# Nanobody mutations against PAI 1

The target was protease synthase and sporulation negative regulatory protein PAI 1 from Streptococcus mitis.

Target sequence: MCYKNFKMHEEYIAGFLKVNWGSAQTERELEDAFEIQRLYVLQKFQGFGLGKQLFEFALELATKNSFSWAWLGVWEHNTKAQAFYNRYGFEKFSQHHFMVGQKVDTDWLLRKKLR

Starting nanobody, numbered sequentially along the chain: QVQLQESGGGLVAAGGSLRLSCAASGNLAIDSVLGWYRQAPGKERELVASILFDGLAYYADSVKGRFTISRDNAKNTVYLAMASLKPEDTAVYYCAAGRTKYNSPYLLYRGTLLYWGQGTQVTVSS

Folding the sequences together gives this model.
Amino acid sequence: MCYKNFKMHEEYIAGFLKVNWGSAQTERELEDAFEIQRLYVLQKFQGFGLGKQLFEFALELATKNSFSWAWLGVWEHNTKAQAFYNRYGFEKFSQHHFMVGQKVDTDWLLRKKLR
Amino acid sequence: QVQLQESGGGLVAAGGSLRLSCAASGNLAIDSVLGWYRQAPGKERELVASILFDGLAYYADSVKGRFTISRDNAKNTVYLAMASLKPEDTAVYYCAAGRTKYNSPYLLYRGTLLYWGQGTQVTVSS
């Protein structure tokens, strides 16, 4: 299952949230878990708290539906996003390496205990 | 299916500017990463710049400060504004689209790079 929330202005999508659970998750390393797969806010609409609102909505949905964990993946060099997630209690628990030609790209997996 | 069509290549003197455009047609997912690769004669194809839906961008060190990537999500179009061009920027430039598993503008994972354009030649004369 995925959930999308849009804010429209002049036919633009201002923000986008996608969450998954059960077999829809991109990884199944955690039991009873809720994935926050996409959280995007268009640059010209940033600074109005929309990203925080969408993220907190996702966490409330996970708590309301009694998931044990919330989790997400984040690029290892996206330190701004990592700092944002850490402020909500997310901590690294795993990672995935990807080969692109001869270079390695790494995404961190972060989790938060909800109950 | 998704088709990518580049335009804007050509011959330009060193120090000059060009703007590449790439239009995507078909069912491109809204959360796709768009970007530009280049391949000079005798060299491997390399990532030049890439950009996420929200504007988070990656640039290769060799172009940082000189090139700017942008995207128009309503038109599924990505642009590469190239300034202060050098002879070593001479290459075929390819538009690319793919998906990362997570929020990463680094369009390097082989399994997520789904579509390529046919390329446009950029030649920088001294």

All structures and binding outcomes here were computed from models, not measured.

## CDR2 and the target's Tyr40

On a quick pass, mutating aspartate 54 to glutamate seemed to hurt predicted binding. Asp54 had rested against target Tyr40, and the variant could not be placed reliably. Since the charge was unchanged, the extra length may have been the problem.

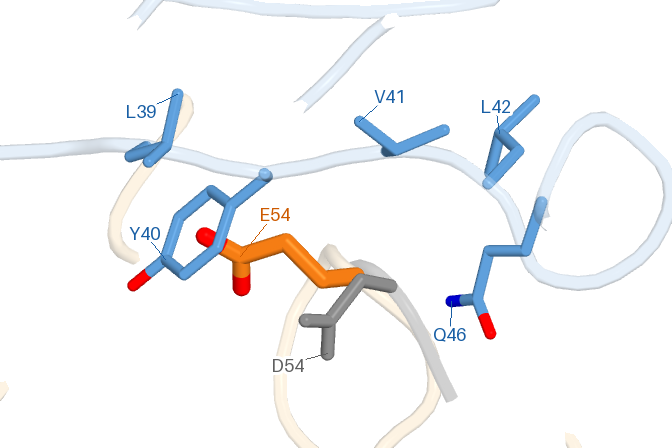
Aspartate 54 to glutamate, overlaid on the earlier pose near target Tyr40 and Gln46, with the old side chain gray, the new orange and target residues blue. These views use one predicted model apiece and draw its polar contacts as dashes; the text goes by what most predictions agree on, which may be fewer bonds.

Mutating phenylalanine 53 to arginine and tyrosine 58 to valine was predicted to be detrimental. Phe53 had lain against target Ile13, Tyr40 and Leu42, while Tyr58 had no consistent partner. No dependable pose emerged. That hydrophobic patch plausibly suited a ring better than a charge, though the mutations were not separated.

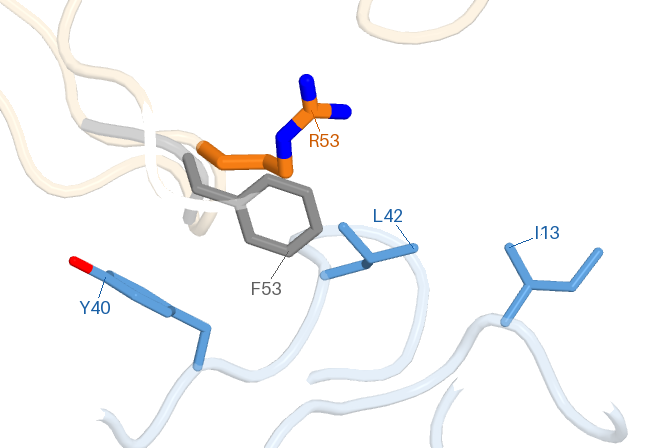
Phenylalanine 53 to arginine, with target Ile13, Tyr40 and Leu42.

## CDR3 and the target's aromatic residues

With serine 104 mutated to glycine and proline 105 to arginine, the modelled complex bound less tightly than the incumbent, the best design so far. Both original residues had leaned on target Trp75, and the variant's position was uncertain. Gaining a glycine and losing a proline may each have loosened the loop.

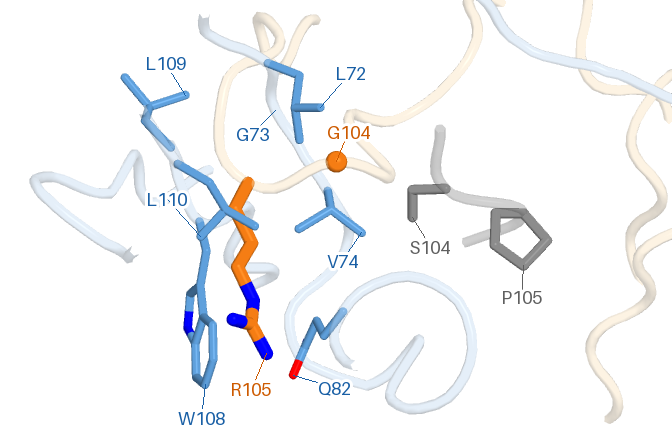
Serine 104 to glycine and proline 105 to arginine, overlaid on the earlier pose near target Gly73, Val74 and Leu109.

Changing phenylalanine 53 to leucine and arginine 110 to methionine seemed to weaken predicted binding. Arg110 had only grazed target Met99 and Val100. The model found no convincing pose, perhaps because leucine, although hydrophobic, lacked the flat face that Phe53 had offered target Tyr40.

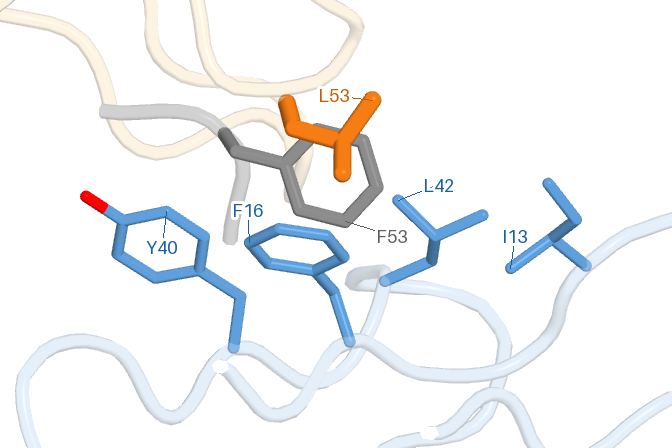
Phenylalanine 53 to leucine, with target Ile13, Phe16, Tyr40 and Leu42.

Mutating tyrosine 109 to lysine and arginine 110 to asparagine was predicted to be beneficial, and this design became the incumbent. Tyr109 had packed against target Phe98, yet neither new residue touched the target consistently. Elsewhere, the binder's framework Asn73 met target Leu42. The binder may have settled differently, but the local contacts did not explain the gain.

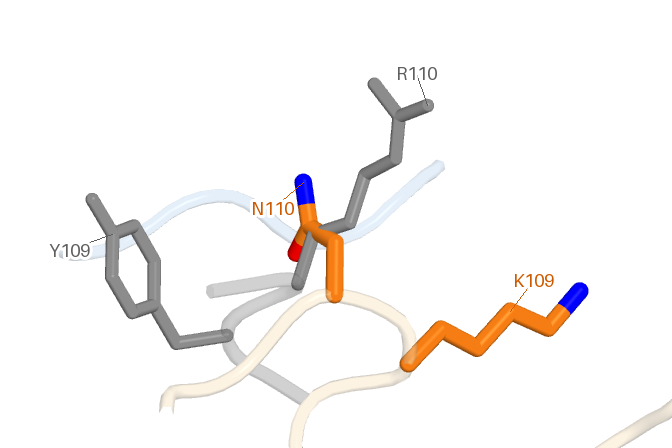
Tyrosine 109 to lysine and arginine 110 to asparagine, with the old binder overlaid on the new pose and no target residue near enough to draw.

## CDR2 and the middle of CDR3

The design mutating aspartate 54 to leucine bound far less tightly than the incumbent in the model. Asp54 had contacted target Tyr40 and made a backbone hydrogen bond to target Gln46. With leucine, no reliable pose remained. Alongside the glutamate result, this suggested a preference for a short polar side chain.

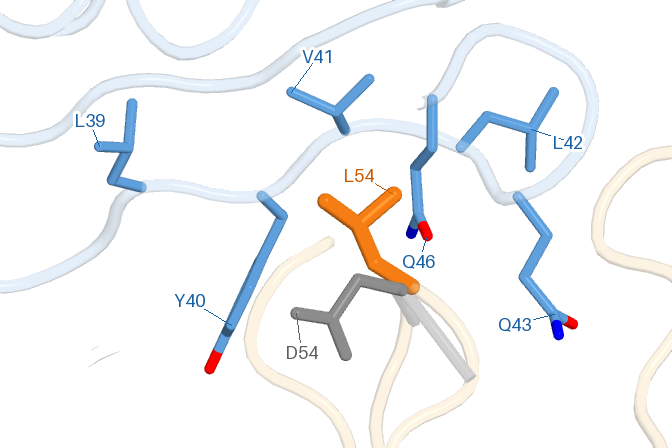
Aspartate 54 to leucine, overlaid on the earlier pose near target Tyr40, Leu42 and Gln46.

Combining alanine 57 to leucine, serine 104 to glycine and tyrosine 106 to phenylalanine seemed to hurt predicted binding badly. Ala57 had brushed target Trp75, Ser104 had packed against it, and Tyr106 had lain on both it and target Asp105. The variant had no trustworthy pose. Added bulk, a looser backbone or the missing hydroxyls could each have contributed.

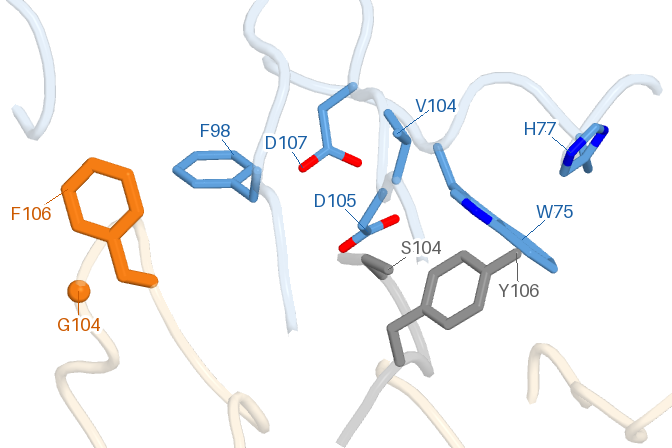
Tyrosine 106 to phenylalanine and serine 104 to glycine, overlaid on the earlier pose near target Trp75, Phe98 and Asp105.

Mutating tyrosine 58 to isoleucine and proline 105 to glutamate was predicted to be strongly detrimental, and the variant's placement was unclear. Tyr58 had lacked a stable contact, so the likelier cause was losing Pro105, whose rigid ring had sat against target Trp75.

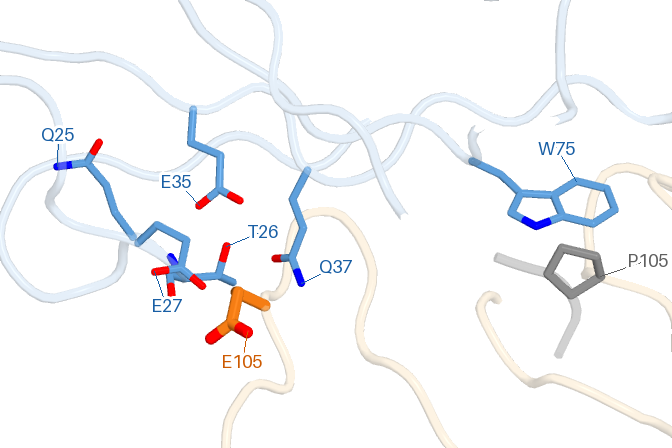
Proline 105 to glutamate, overlaid on the earlier pose near target Glu27, Glu35 and Trp75.

With leucine 52 mutated to lysine, phenylalanine 53 to tyrosine and tyrosine 58 to tryptophan, the modelled complex bound far less tightly than the incumbent. Leu52 had skimmed target Tyr40, Phe53 had covered target Tyr40 and Leu42, and Tyr58 had no regular partner. No firm pose emerged. Lysine may have been unwelcome beside that patch, but no single mutation could be blamed.

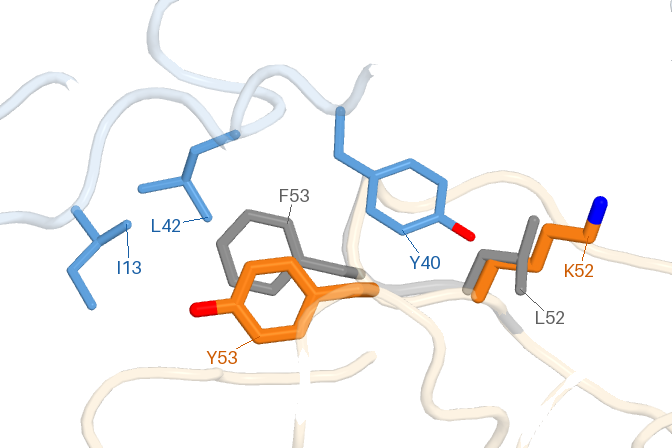
Phenylalanine 53 to tyrosine and leucine 52 to lysine, overlaid on the earlier pose near target Ile13, Tyr40 and Leu42.

## The loops along the target's strands

Changing tyrosine 102 to leucine seemed to weaken predicted binding sharply. This CDR3 residue had packed against target His96 and Phe98 while its backbone hydrogen-bonded to target Arg38. The variant could not be positioned with confidence, suggesting that the site needed a broad aromatic ring.

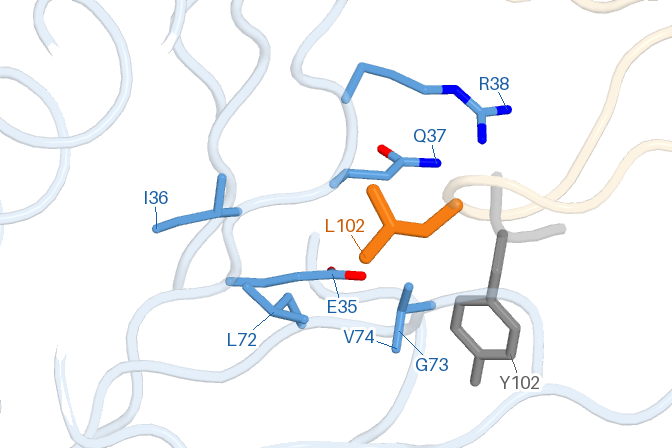
Tyrosine 102 to leucine, overlaid on the earlier pose near target Glu35, Arg38 and Gly73.

Mutating alanine 57 to valine was predicted to be detrimental. Ala57 had made only glancing contact with target Trp75, which did not explain why the variant lacked a dependable pose. A branched side chain may have disturbed the shape of CDR2.

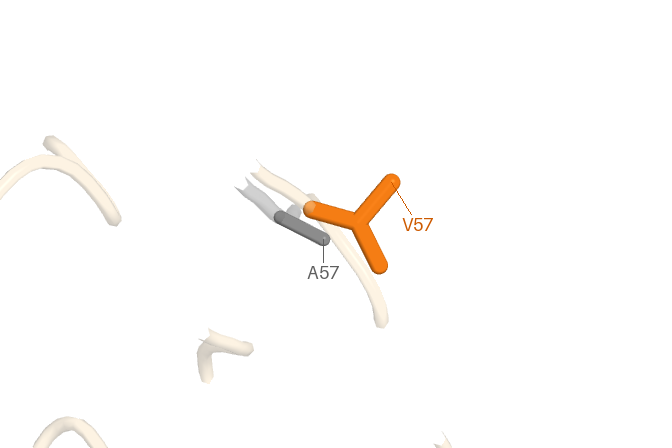
Alanine 57 to valine, with no target residue near enough to draw.

The design mutating tyrosine 106 to arginine bound far more tightly in the model and replaced the incumbent. Tyr106 had lain against target Trp75 and Asp105. Arginine kept the Asp105 contact, packed against target Phe98 and formed salt bridges with target Asp105 and Asp107. Its long, positive side chain apparently suited this acidic stretch of strand. Elsewhere, binder Leu52 settled against target Tyr40, binder Tyr58 reached target Val100, and the backbone of binder Lys101 hydrogen-bonded to target Gln37.

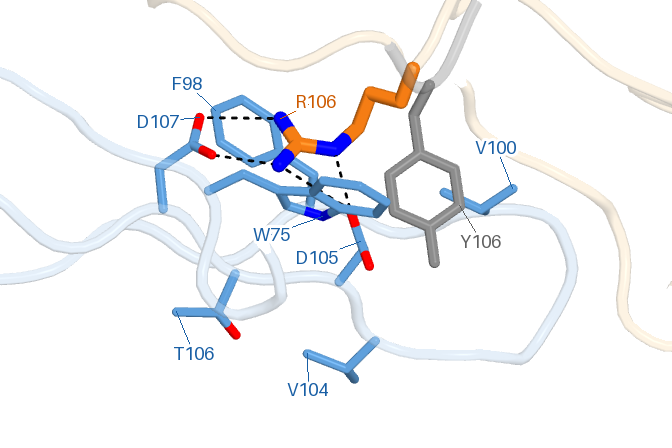
Tyrosine 106 to arginine, with target Trp75, Phe98, Asp105 and Asp107.

Changing proline 105 to asparagine seemed to hurt predicted binding severely. Pro105 had rested on target Trp75, and the variant found no settled pose. This mutation isolated the proline, which probably both shaped the loop and gave the tryptophan a nonpolar partner.

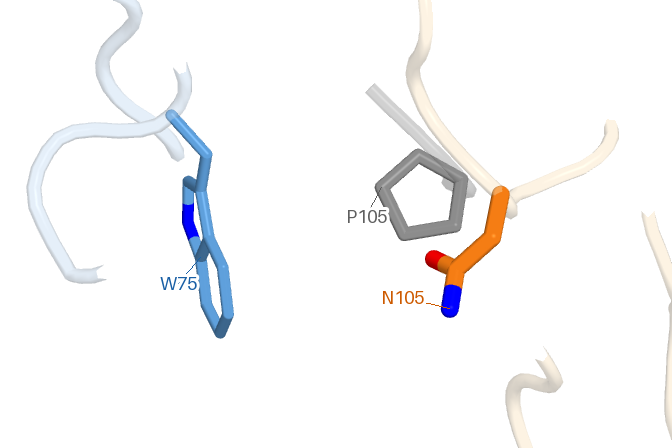
Proline 105 to asparagine, with target Trp75.

Mutating arginine 106 to leucine was predicted to be strongly detrimental. Leucine still packed against target Trp75, Val100 and Asp105, but the salt bridges to target Asp105 and Asp107 disappeared. Binder Tyr58 also left target Val100, and binder Ser104 lost a hydrogen bond to target Asp107. As with tyrosine, packing without charge appeared to be a poor substitute.

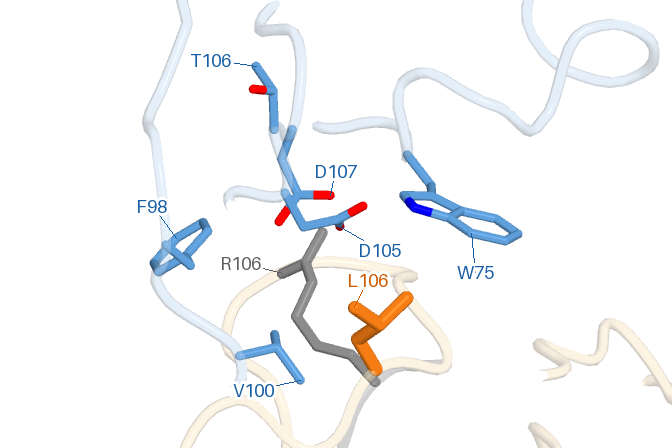
Arginine 106 to leucine, with target Trp75, Val100, Asp105 and Asp107.

With phenylalanine 53 mutated to tyrosine, glycine 55 to alanine and tyrosine 102 to tryptophan, the modelled complex bound more tightly and became the incumbent. Tyr53 kept the packing against target Tyr40 and Leu42 and added a hydrogen bond to the backbone of target Ile13. Ala55 rested on target Gln43, which glycine had scarcely reached.

Trp102 retained the tyrosine's backbone bond to target Arg38 and its packing against target Glu27, Trp71, Gly73, His96, Phe98, Asp107 and Leu109. It exchanged hydrogen bonds to target Glu27 and His96 for ones to target Thr26 and Glu35. Binder Leu47 also met target Val100, and binder Lys101 gained contacts with target Arg38 and Phe98. The gain could not be assigned to one mutation, though it showed that Tyr53, earlier part of a losing design, could be accommodated.

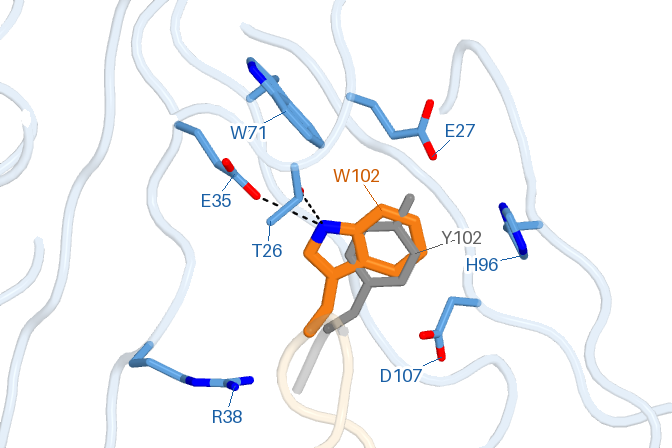
Tyrosine 102 to tryptophan, with target Thr26, Glu27, Glu35, Arg38, Trp71, His96 and Asp107.

## The whole interface

That last design was the best overall, with a confidently modelled interface and far better predicted binding than the start. It carried Tyr53, Ala55, Trp102, Arg106, Lys109 and Asn110.

Final sequence: QVQLQESGGGLVAAGGSLRLSCAASGNLAIDSVLGWYRQAPGKERELVASILYDALAYYADSVKGRFTISRDNAKNTVYLAMASLKPEDTAVYYCAAGRTKWNSPRLLKNGTLLYWGQGTQVTVSS

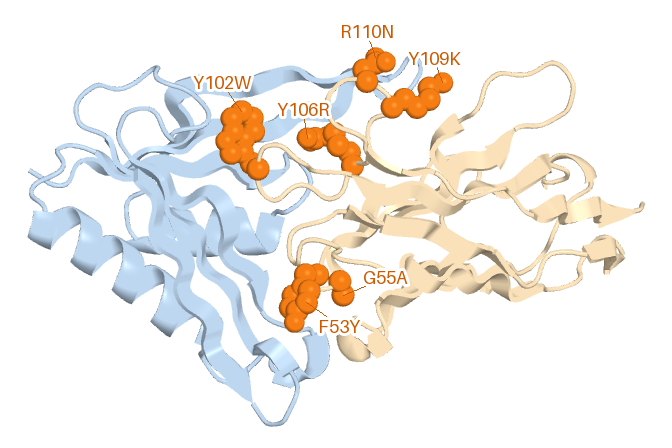
The final complex, with the target pale blue, the binder pale orange and side chains that differ from the start as orange spheres.

In CDR3, the predictions favored a large aromatic at binder position 102, proline at 105 against target Trp75, and arginine at 106 facing target Asp105 and Asp107. Arginine gave the clearest gain from a single mutation. In CDR2, they favored an aromatic at 53 over target Tyr40 and Leu42, aspartate at 54 and a small residue at 57. Binder positions 109 and 110 did not need to touch the target.

Binder Ile30 against target Ile13 and Phe16, and salt bridges from binder Asp31 to target Arg38 and binder Lys101 to target Glu27, also supported the modelled interface but were never varied. The predictions argued against leucine at binder positions 54, 102 or 106, lengthening Asp54, enlarging Ala57 or replacing Pro105. Designs with a nonaromatic residue at 53 or glycine at 104 also fared worse, although those mutations were only tried alongside others.